The problem at this site is that the nonpolar surface a binder could bury is interspersed with charge, most of it negative. The target is a bacterial HicB-like antitoxin, and its exposed strands and neighbouring helices put leucine, isoleucine, phenylalanine and methionine among glutamates and aspartates. A binder has to cover the greasy parts without stranding the carboxylates away from water or a partner. The binder here is a nanobody, and both chains are numbered sequentially, with no antibody numbering scheme. All structures and binding effects below are computed, so however reasonable they look, none has been measured.

Target sequence: MEYFYAVFTKEDDNVLVSIPDVEICETFGKTWNEAYEMGVDALAACLSEPETIVHPKSTRESLQADNPESEIVPIPVDESIRKKYTKTKRFNVIFPEDLLVRVDEYRAGAGMKRSQLLAEAAEQYLEAQV

Starting nanobody: QVQLVESGGALVQPGGSLRLSCAASGFIYSRSVMRWYRQAPGKEREWVAGMSFAAGYTSYEDSVKGRFTISRDDARNTVYLQMNSLKPEDTAVYYCNVRVGKNYWGQGTQVTVSS

Here is the predicted structure of the unmutated complex.
């Protein structure tokens, strides 16, 4: 689980949220609780973009020094949230015909799309390569 | 270079409708918060509506809630403010804003609600 520090600043009866370790990641809410919930959503969406390859690097102390009138809040991001915002692409493959029949029979019984089963299978294989 | 260009301001009758546009460039549009402000003669600039693109979240100042709707066109990097049931009190210069390190403002567009 990763944590990014967010800068919460009250402005114009709103609470602004900025996540400095991500190049431009902004949101807001009318209350602190709403701003936090929106901050979680915004961070996950920003990290899910293919062009966003960032890791936490700022400290609470450095951010507080740079933002003396703000609150510095850690936001956790796990891999399940990253998957929720992953983009999809359509592509063509050549696949063994007999294997595809077995895939289609299984996924139909399980209520899955072909692409869904194949993506889950590929992910399980890659995770096993640790 | 951050640039914001508002358009669509006009003279309308009370009860009428108007759509303002804010064309944006020079920053990461999909990760920003864009806001509409307004300033009536002799008054301070006040927040009207905001949109967080990343969180998919919108919010409105109480006096415009239910009458104004903020929306977006990602293909054109443009934010809209649809203003319905306009009142004389809505007369102001409307400004588009984005915060990227600091506040950036457009030039403003005049909305006048009068008989």
């Amino acid at each position: 689980m990763e944590y990014f520090y967010a800068v919460f600043t009250k402005e114009d009866d709103n609470v602004l949220v900025s996540i400095p370790d991500v190049e431009i990641c902004e949101t807001f809410g009318k209350t602190w609780n709403e701003a936090y919930e929106m901050g979680v959503d915004a961070l996950a969406a920003c990290l899910s973009e293919p062009e966003t390859i960032v890791h936490p690097k700022s400290t609470r102390e450095s951010l507080q020094a740079d933002n003396p009138e703000s609150e510095i809040v850690p936001i956790p991001v796990d891999e399940s949230i990253r998957k929720k915002y992953t983009k999809t692409k359509r592509f063509n493959v050549i696949f063994p015909e007999d294997l595809l029949v077995r895939v289609d029979e299984y996924r139909a019984g399980a209520g899955m799309k072909r692409s869904q089963l194949l993506a889950e299978a590929a992910e399980q294989y890659l995770e096993a390569q640790v | 270079q951050v640039q914001l260009v508002e358009s669509g301001g006009a003279l309308v009758q009370p009860g009428g409708s108007l759509r303002l546009s804010c064309a944006a460039s020079g920053f990461i549009y999909s990760r920003s918060v864009m806001r509409w402000y307004r300033q009536a003669p002799g008054k301070e600039r006040e927040w009207v509506a905001g949109m967080s693109f990343a969180a998919g979240y919108t919010s409105y100042e109480d006096s415009v809630k239910g009458r104004f709707t903020i929306s977006r066109d990602d293909a054109r990097n443009t934010v809209y403010l649809q203003m319905n049931s306009l009142k004389p009190e809505d007369t102001a210069v409307y400004y588009c804003n984005v915060r990227v390190g600091k506040n950036y403002w457009g030039q403003g567009t005049q909305v006048t609600v009068s008989s």

The first trial, Arg31Leu in CDR1, gives a predicted loss against the starting design. The arginine packs against target Ile24 and Cys46, forms a salt bridge with Glu49, and hydrogen-bonds to Thr52 and the backbone of Glu23, while its own backbone pairs with that of Glu26. Leucine holds no steady contact, and the binder's Ile28 also leaves target Ile24. A branched, nonpolar side chain seems to sit poorly here, since even the backbone bond goes.

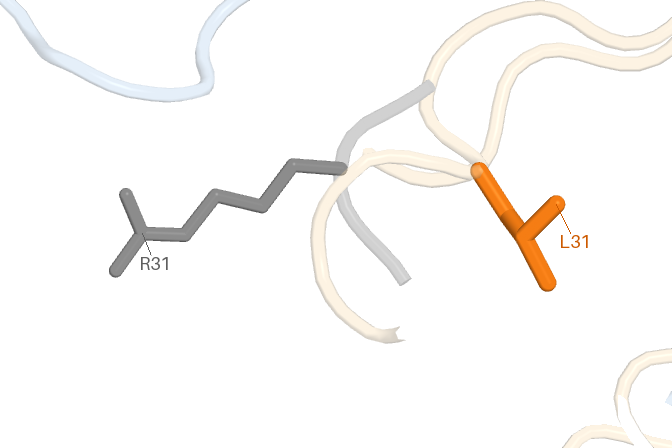
Arg31Leu, with the old binder overlaid on the new pose and no target residue near enough to draw; close-ups show the old side chain in gray, the new in orange and target residues in blue. These views use one predicted model apiece and draw its polar contacts as dashes; the text goes by what most predictions agree on, which may be fewer bonds.

Ser59Asp in CDR2 leaves predicted affinity about where it was. Aspartate keeps serine's packing on target Phe28 and Lys30 and adds a salt bridge to the lysine, but it also lies close to target Glu34. Attraction and repulsion may roughly cancel. The binder's Arg31 also loses its bond to the target's Glu23 backbone.

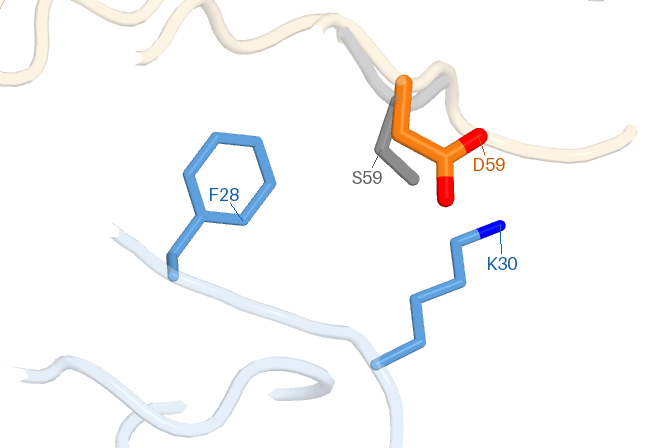
Ser59Asp beside target Phe28 and Lys30.

With Ser30Glu/Arg31Tyr/Tyr57Gly, the design scores far below the best design so far, and its placement on the target becomes uncertain. Ser30 had no steady contact, but the other mutations remove both the arginine and a CDR2 ring that rests on target Phe28, Glu34 and Met38. Disturbing both loops while adding acid near an acidic surface could explain the result, though the blame cannot be divided.

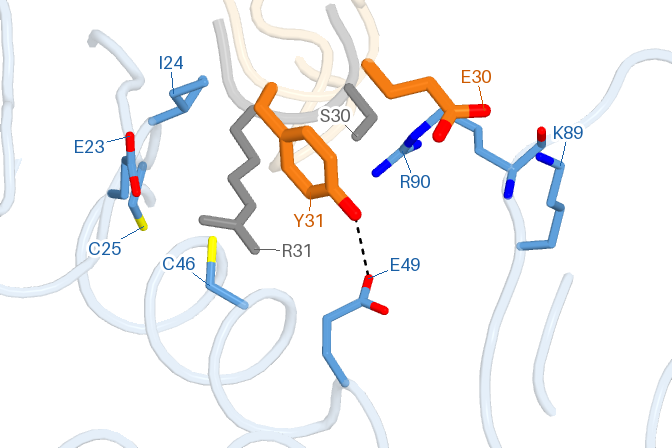
Arg31Tyr and Ser30Glu, with target residues including Glu23, Ile24, Cys46 and Glu49.

Predicted affinity is lower for Ser52Met in CDR2, and no reliable binding geometry emerges. The serine sits against target Thr27 and Phe28 and hydrogen-bonds to the threonine. Methionine is probably too long for a position so close to the target strand.

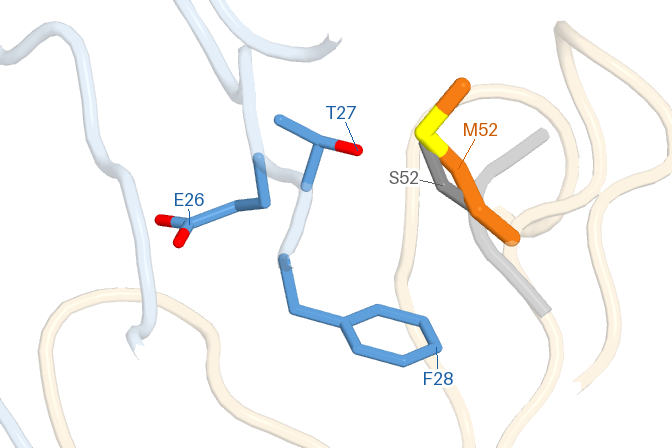
Ser52Met with target Glu26, Thr27 and Phe28.

Arg31Gly scores level with the best design so far. All the arginine's side-chain contacts disappear, and the binder's Ile28 again leaves target Ile24. Unlike leucine, however, glycine keeps the backbone bond to target Glu26, and the backbone of Gly101 in CDR3 gains a bond to the same residue. The arginine is therefore replaceable, and leucine's trouble may lie more in its fit than in the missing charge.

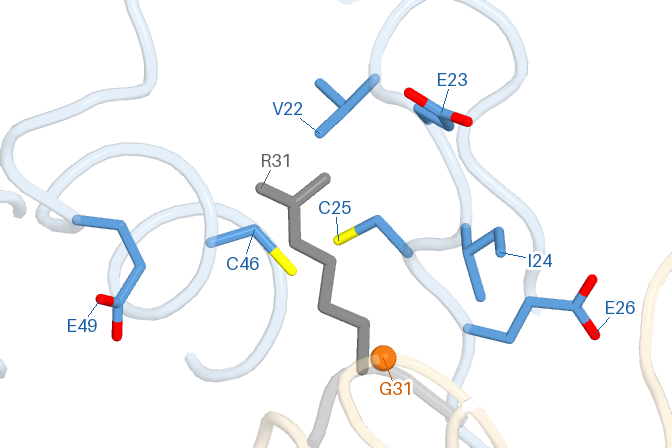
Arg31Gly with target residues including Glu23, Ile24, Glu26, Cys46 and Glu49.

Ile28Glu in CDR1 makes no real difference to predicted binding. Isoleucine touches target Glu23 and Ile24, whereas glutamate touches only Ile24. Tolerance of such a change in chemistry suggests a peripheral position where the charge can stay in water. None of the mutations up to here is kept.

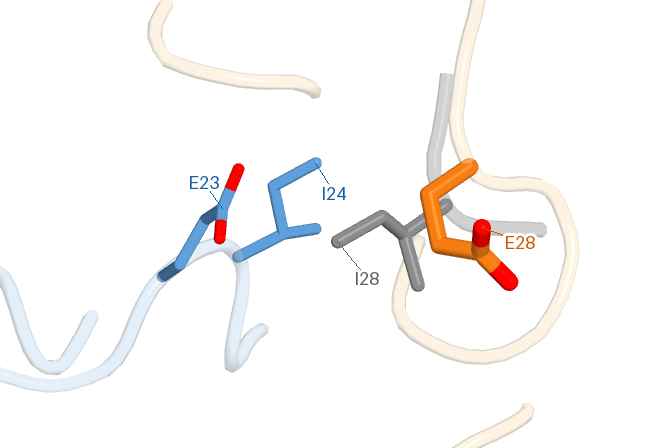
Ile28Glu next to target Glu23 and Ile24.

Val33Ile/Ser52Ala/Ala55Thr brings a predicted gain and becomes the best design so far. Ile33 in CDR1 covers the same target residues as valine, Glu26, Thr27 and Phe28, with an extra carbon. Ala52 gives up the hydrogen bond to target Thr27 but still packs there and on Phe28. Thr55 in CDR2 extends alanine's contact with target Ala42 to Asp41. The binder's Lys65 is also no longer close to the like charge of target Lys30. A snugger fit is a reasonable reading, but no single mutation can be credited.

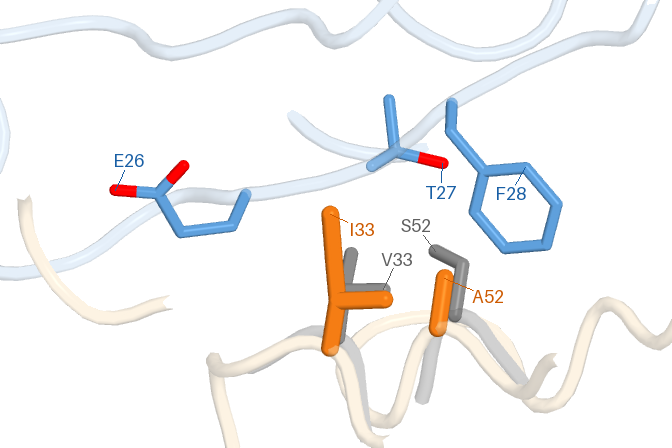
Val33Ile and Ser52Ala against target Glu26, Thr27 and Phe28.

On this new background, Ile28Trp is predicted to be neutral and is not retained. Isoleucine's contact with target Ile24 is lost, and the large ring finds no lasting partner. As with glutamate, the position appears to contribute little.

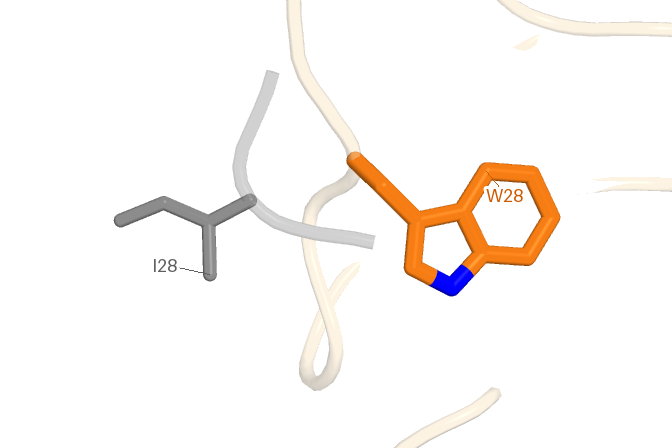
Ile28Trp, with the old binder overlaid on the new pose and no target residue within drawing range.

Arg35Tyr, at the end of CDR1, scores neither above nor below the best design so far, so arginine stays. The salt bridge to target Glu11 gives way to packing on target Phe28, and the binder's Asn103 loses its hydrogen bond to Glu11. Aromatic contact may make up for the polar interactions.

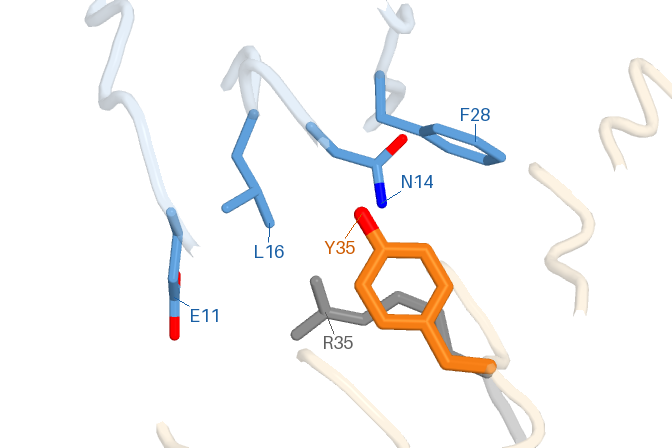
Arg35Tyr among target Glu11, Asn14, Leu16 and Phe28.

A predicted loss follows Gly50Phe in CDR2. Glycine only grazes target Phe28, while the new ring lies against both Phe28 and Asn14. Meanwhile the binder's Trp47 loses target Asn14, its Asn103 loses target Glu11, and its Lys65 is back near target Lys30. The ring seems to win its contacts by crowding out existing ones.

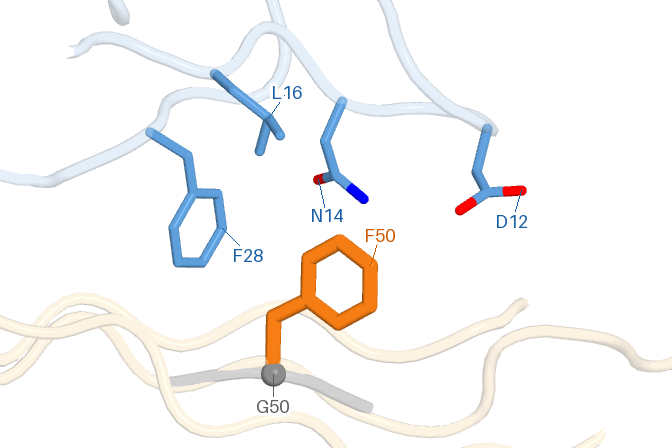
Gly50Phe, with the old binder overlaid on the new pose, near target Asp12, Asn14, Leu16 and Phe28.

Arg35Pro also lowers predicted affinity. Proline drops the salt bridge to target Glu11 and offers no steady contact in return. The framework's Tyr37 loses its hydrogen bond to target Asp12, and Trp47 and the Tyr60 backbone let go of target Lys30. Some new packing appears along target Phe28 to Lys30, evidently too little to compensate. Since tyrosine does without the salt bridge, the likelier cause is that proline, which lacks a backbone NH, distorts this binder strand.

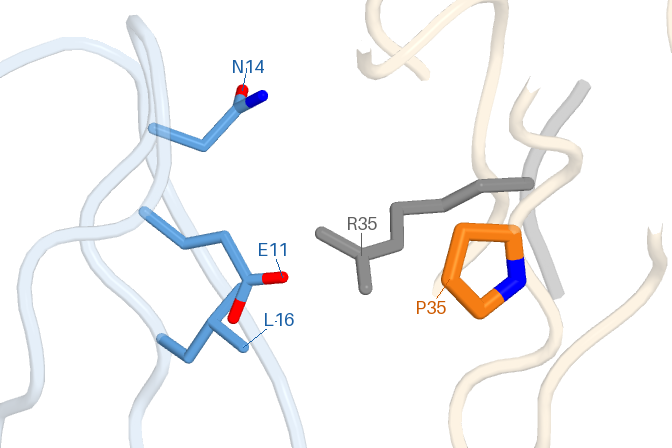
Arg35Pro with target Glu11, Asn14 and Leu16.

Tyr57Phe scores above the best design so far and is carried forward. The ring still packs on target Phe28, Glu34 and Met38, and only the hydroxyl's bond to Glu34 goes. That bond may not have repaid the cost of taking the hydroxyl and carboxylate out of water, leaving a plain aromatic ring better suited to this patch.

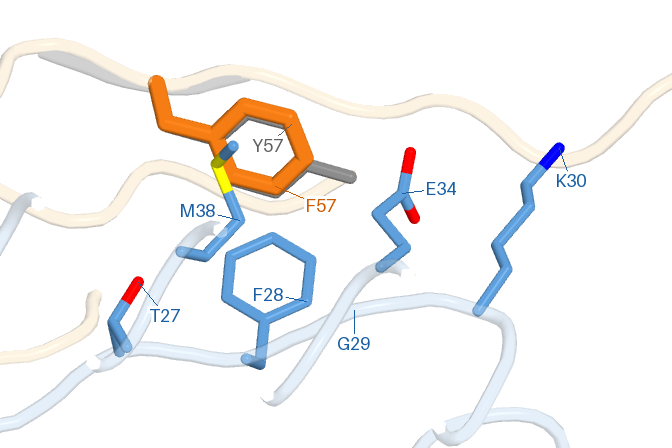
Tyr57Phe with target residues including Phe28, Glu34 and Met38.

For Phe57Arg, the predicted loss is large. Arginine still touches target Met38 and makes a salt bridge with Asp41, but abandons Phe28 and Glu34. The binder's Ala52 also comes off target Phe28, while its Arg35 gains a hydrogen bond to target Asn14. Even on an acidic target, a new ion pair appears to be a poor substitute for covering Phe28 with a ring.

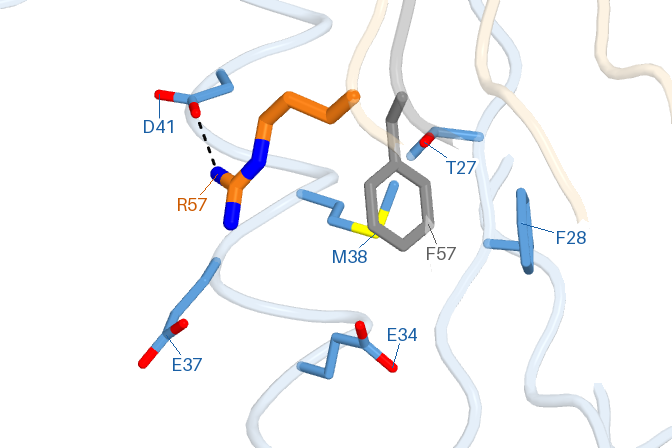
Phe57Arg with target residues including Phe28, Glu34, Met38 and Asp41.

Arg31Ile/Gly50Arg/Ala54Ile scores below the best design so far, and the binder shifts on the target. Ile31 merely brushes target Ile24, with the arginine's polar bonds gone. Arg50 presses on target Asn14 and Phe28, and Ile54 in CDR2 turns a glancing contact into packing on target Ala42, Ala45 and Cys46. The binder's Ser32 gains a bond to target Glu26, but its Trp47 and Asn103 lose target Lys30 and Glu11, respectively. The mutations at 31 and 50 resemble earlier losing ones, though their shares are unknown, as is the effect of Ile54 alone.

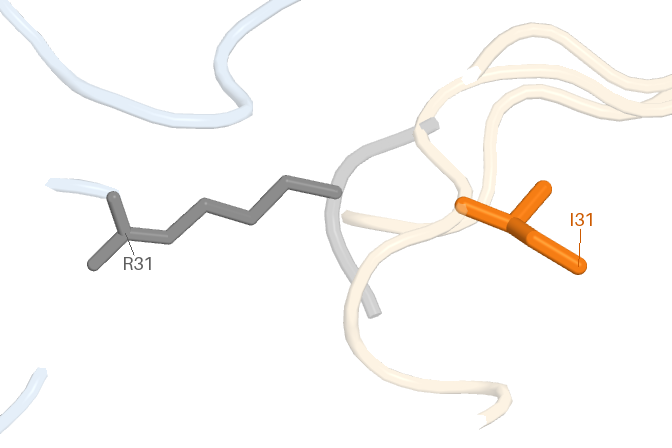
Arg31Ile, with the old binder overlaid on the new pose and no target residue close enough to appear.

Predicted affinity is higher with Ser32Gly in CDR1, which is kept. Serine and glycine alike only skim target Ile24 and Glu26, so direct contact does not explain the gain. Next door, the binder's Arg31 trades its backbone pairing with target Glu26 for hydrogen bonds to the backbones of Glu23 and Cys46. The binder's Tyr37 gains packing on target Asp12, while its Ala52 loses target Phe28 and its Asn103 loses target Glu11. Glycine's backbone freedom may let the loop settle more comfortably.

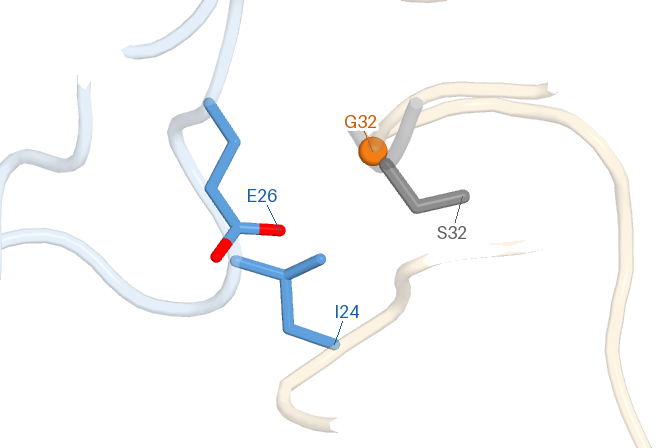
Ser32Gly alongside target Ile24 and Glu26.

The best design overall is thus Ser32Gly/Val33Ile/Ser52Ala/Ala55Thr/Tyr57Phe. Its predicted affinity is far higher than that of the start, and its interface is modelled with confidence.

Final nanobody: QVQLVESGGALVQPGGSLRLSCAASGFIYSRGIMRWYRQAPGKEREWVAGMAFATGFTSYEDSVKGRFTISRDDARNTVYLQMNSLKPEDTAVYYCNVRVGKNYWGQGTQVTVSS

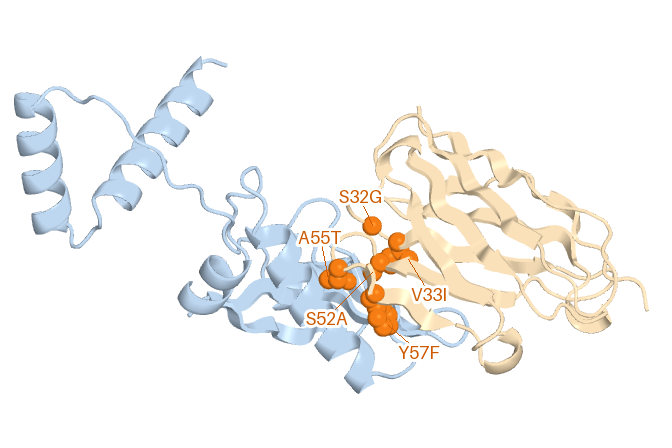
The final complex, with the target in pale blue, the binder in pale orange and the side chains that differ from the start as orange spheres.

For this target, the predictions favor close, mostly nonpolar packing around its Thr27, Phe28 and Met38. The clearest preference is phenylalanine at binder position 57. Isoleucine at 33, alanine at 52 and threonine at 55 are favored as a set, and glycine suits both 32 and 50.

Polar contacts surround that patch in the model. Binder Arg31 pairs with target Glu49, Arg35 with Glu11, Arg99 with Glu26 and Asp62 with Lys30, while Tyr37 bonds to Asp12. Glycine at 31 and tyrosine at 35 do about as well as the arginines, and position 28 is permissive. The framework's Trp47 and CDR3's Val100 add packing, though neither was varied.

The predictions argue against bulk at 50 or 52, leucine and perhaps isoleucine at 31, proline at 35, and above all trading the ring at 57 for a charge. Neither new salt bridge, from 57 or 59, improves predicted binding, so charge complementarity alone looks like a weak reason to mutate a residue here.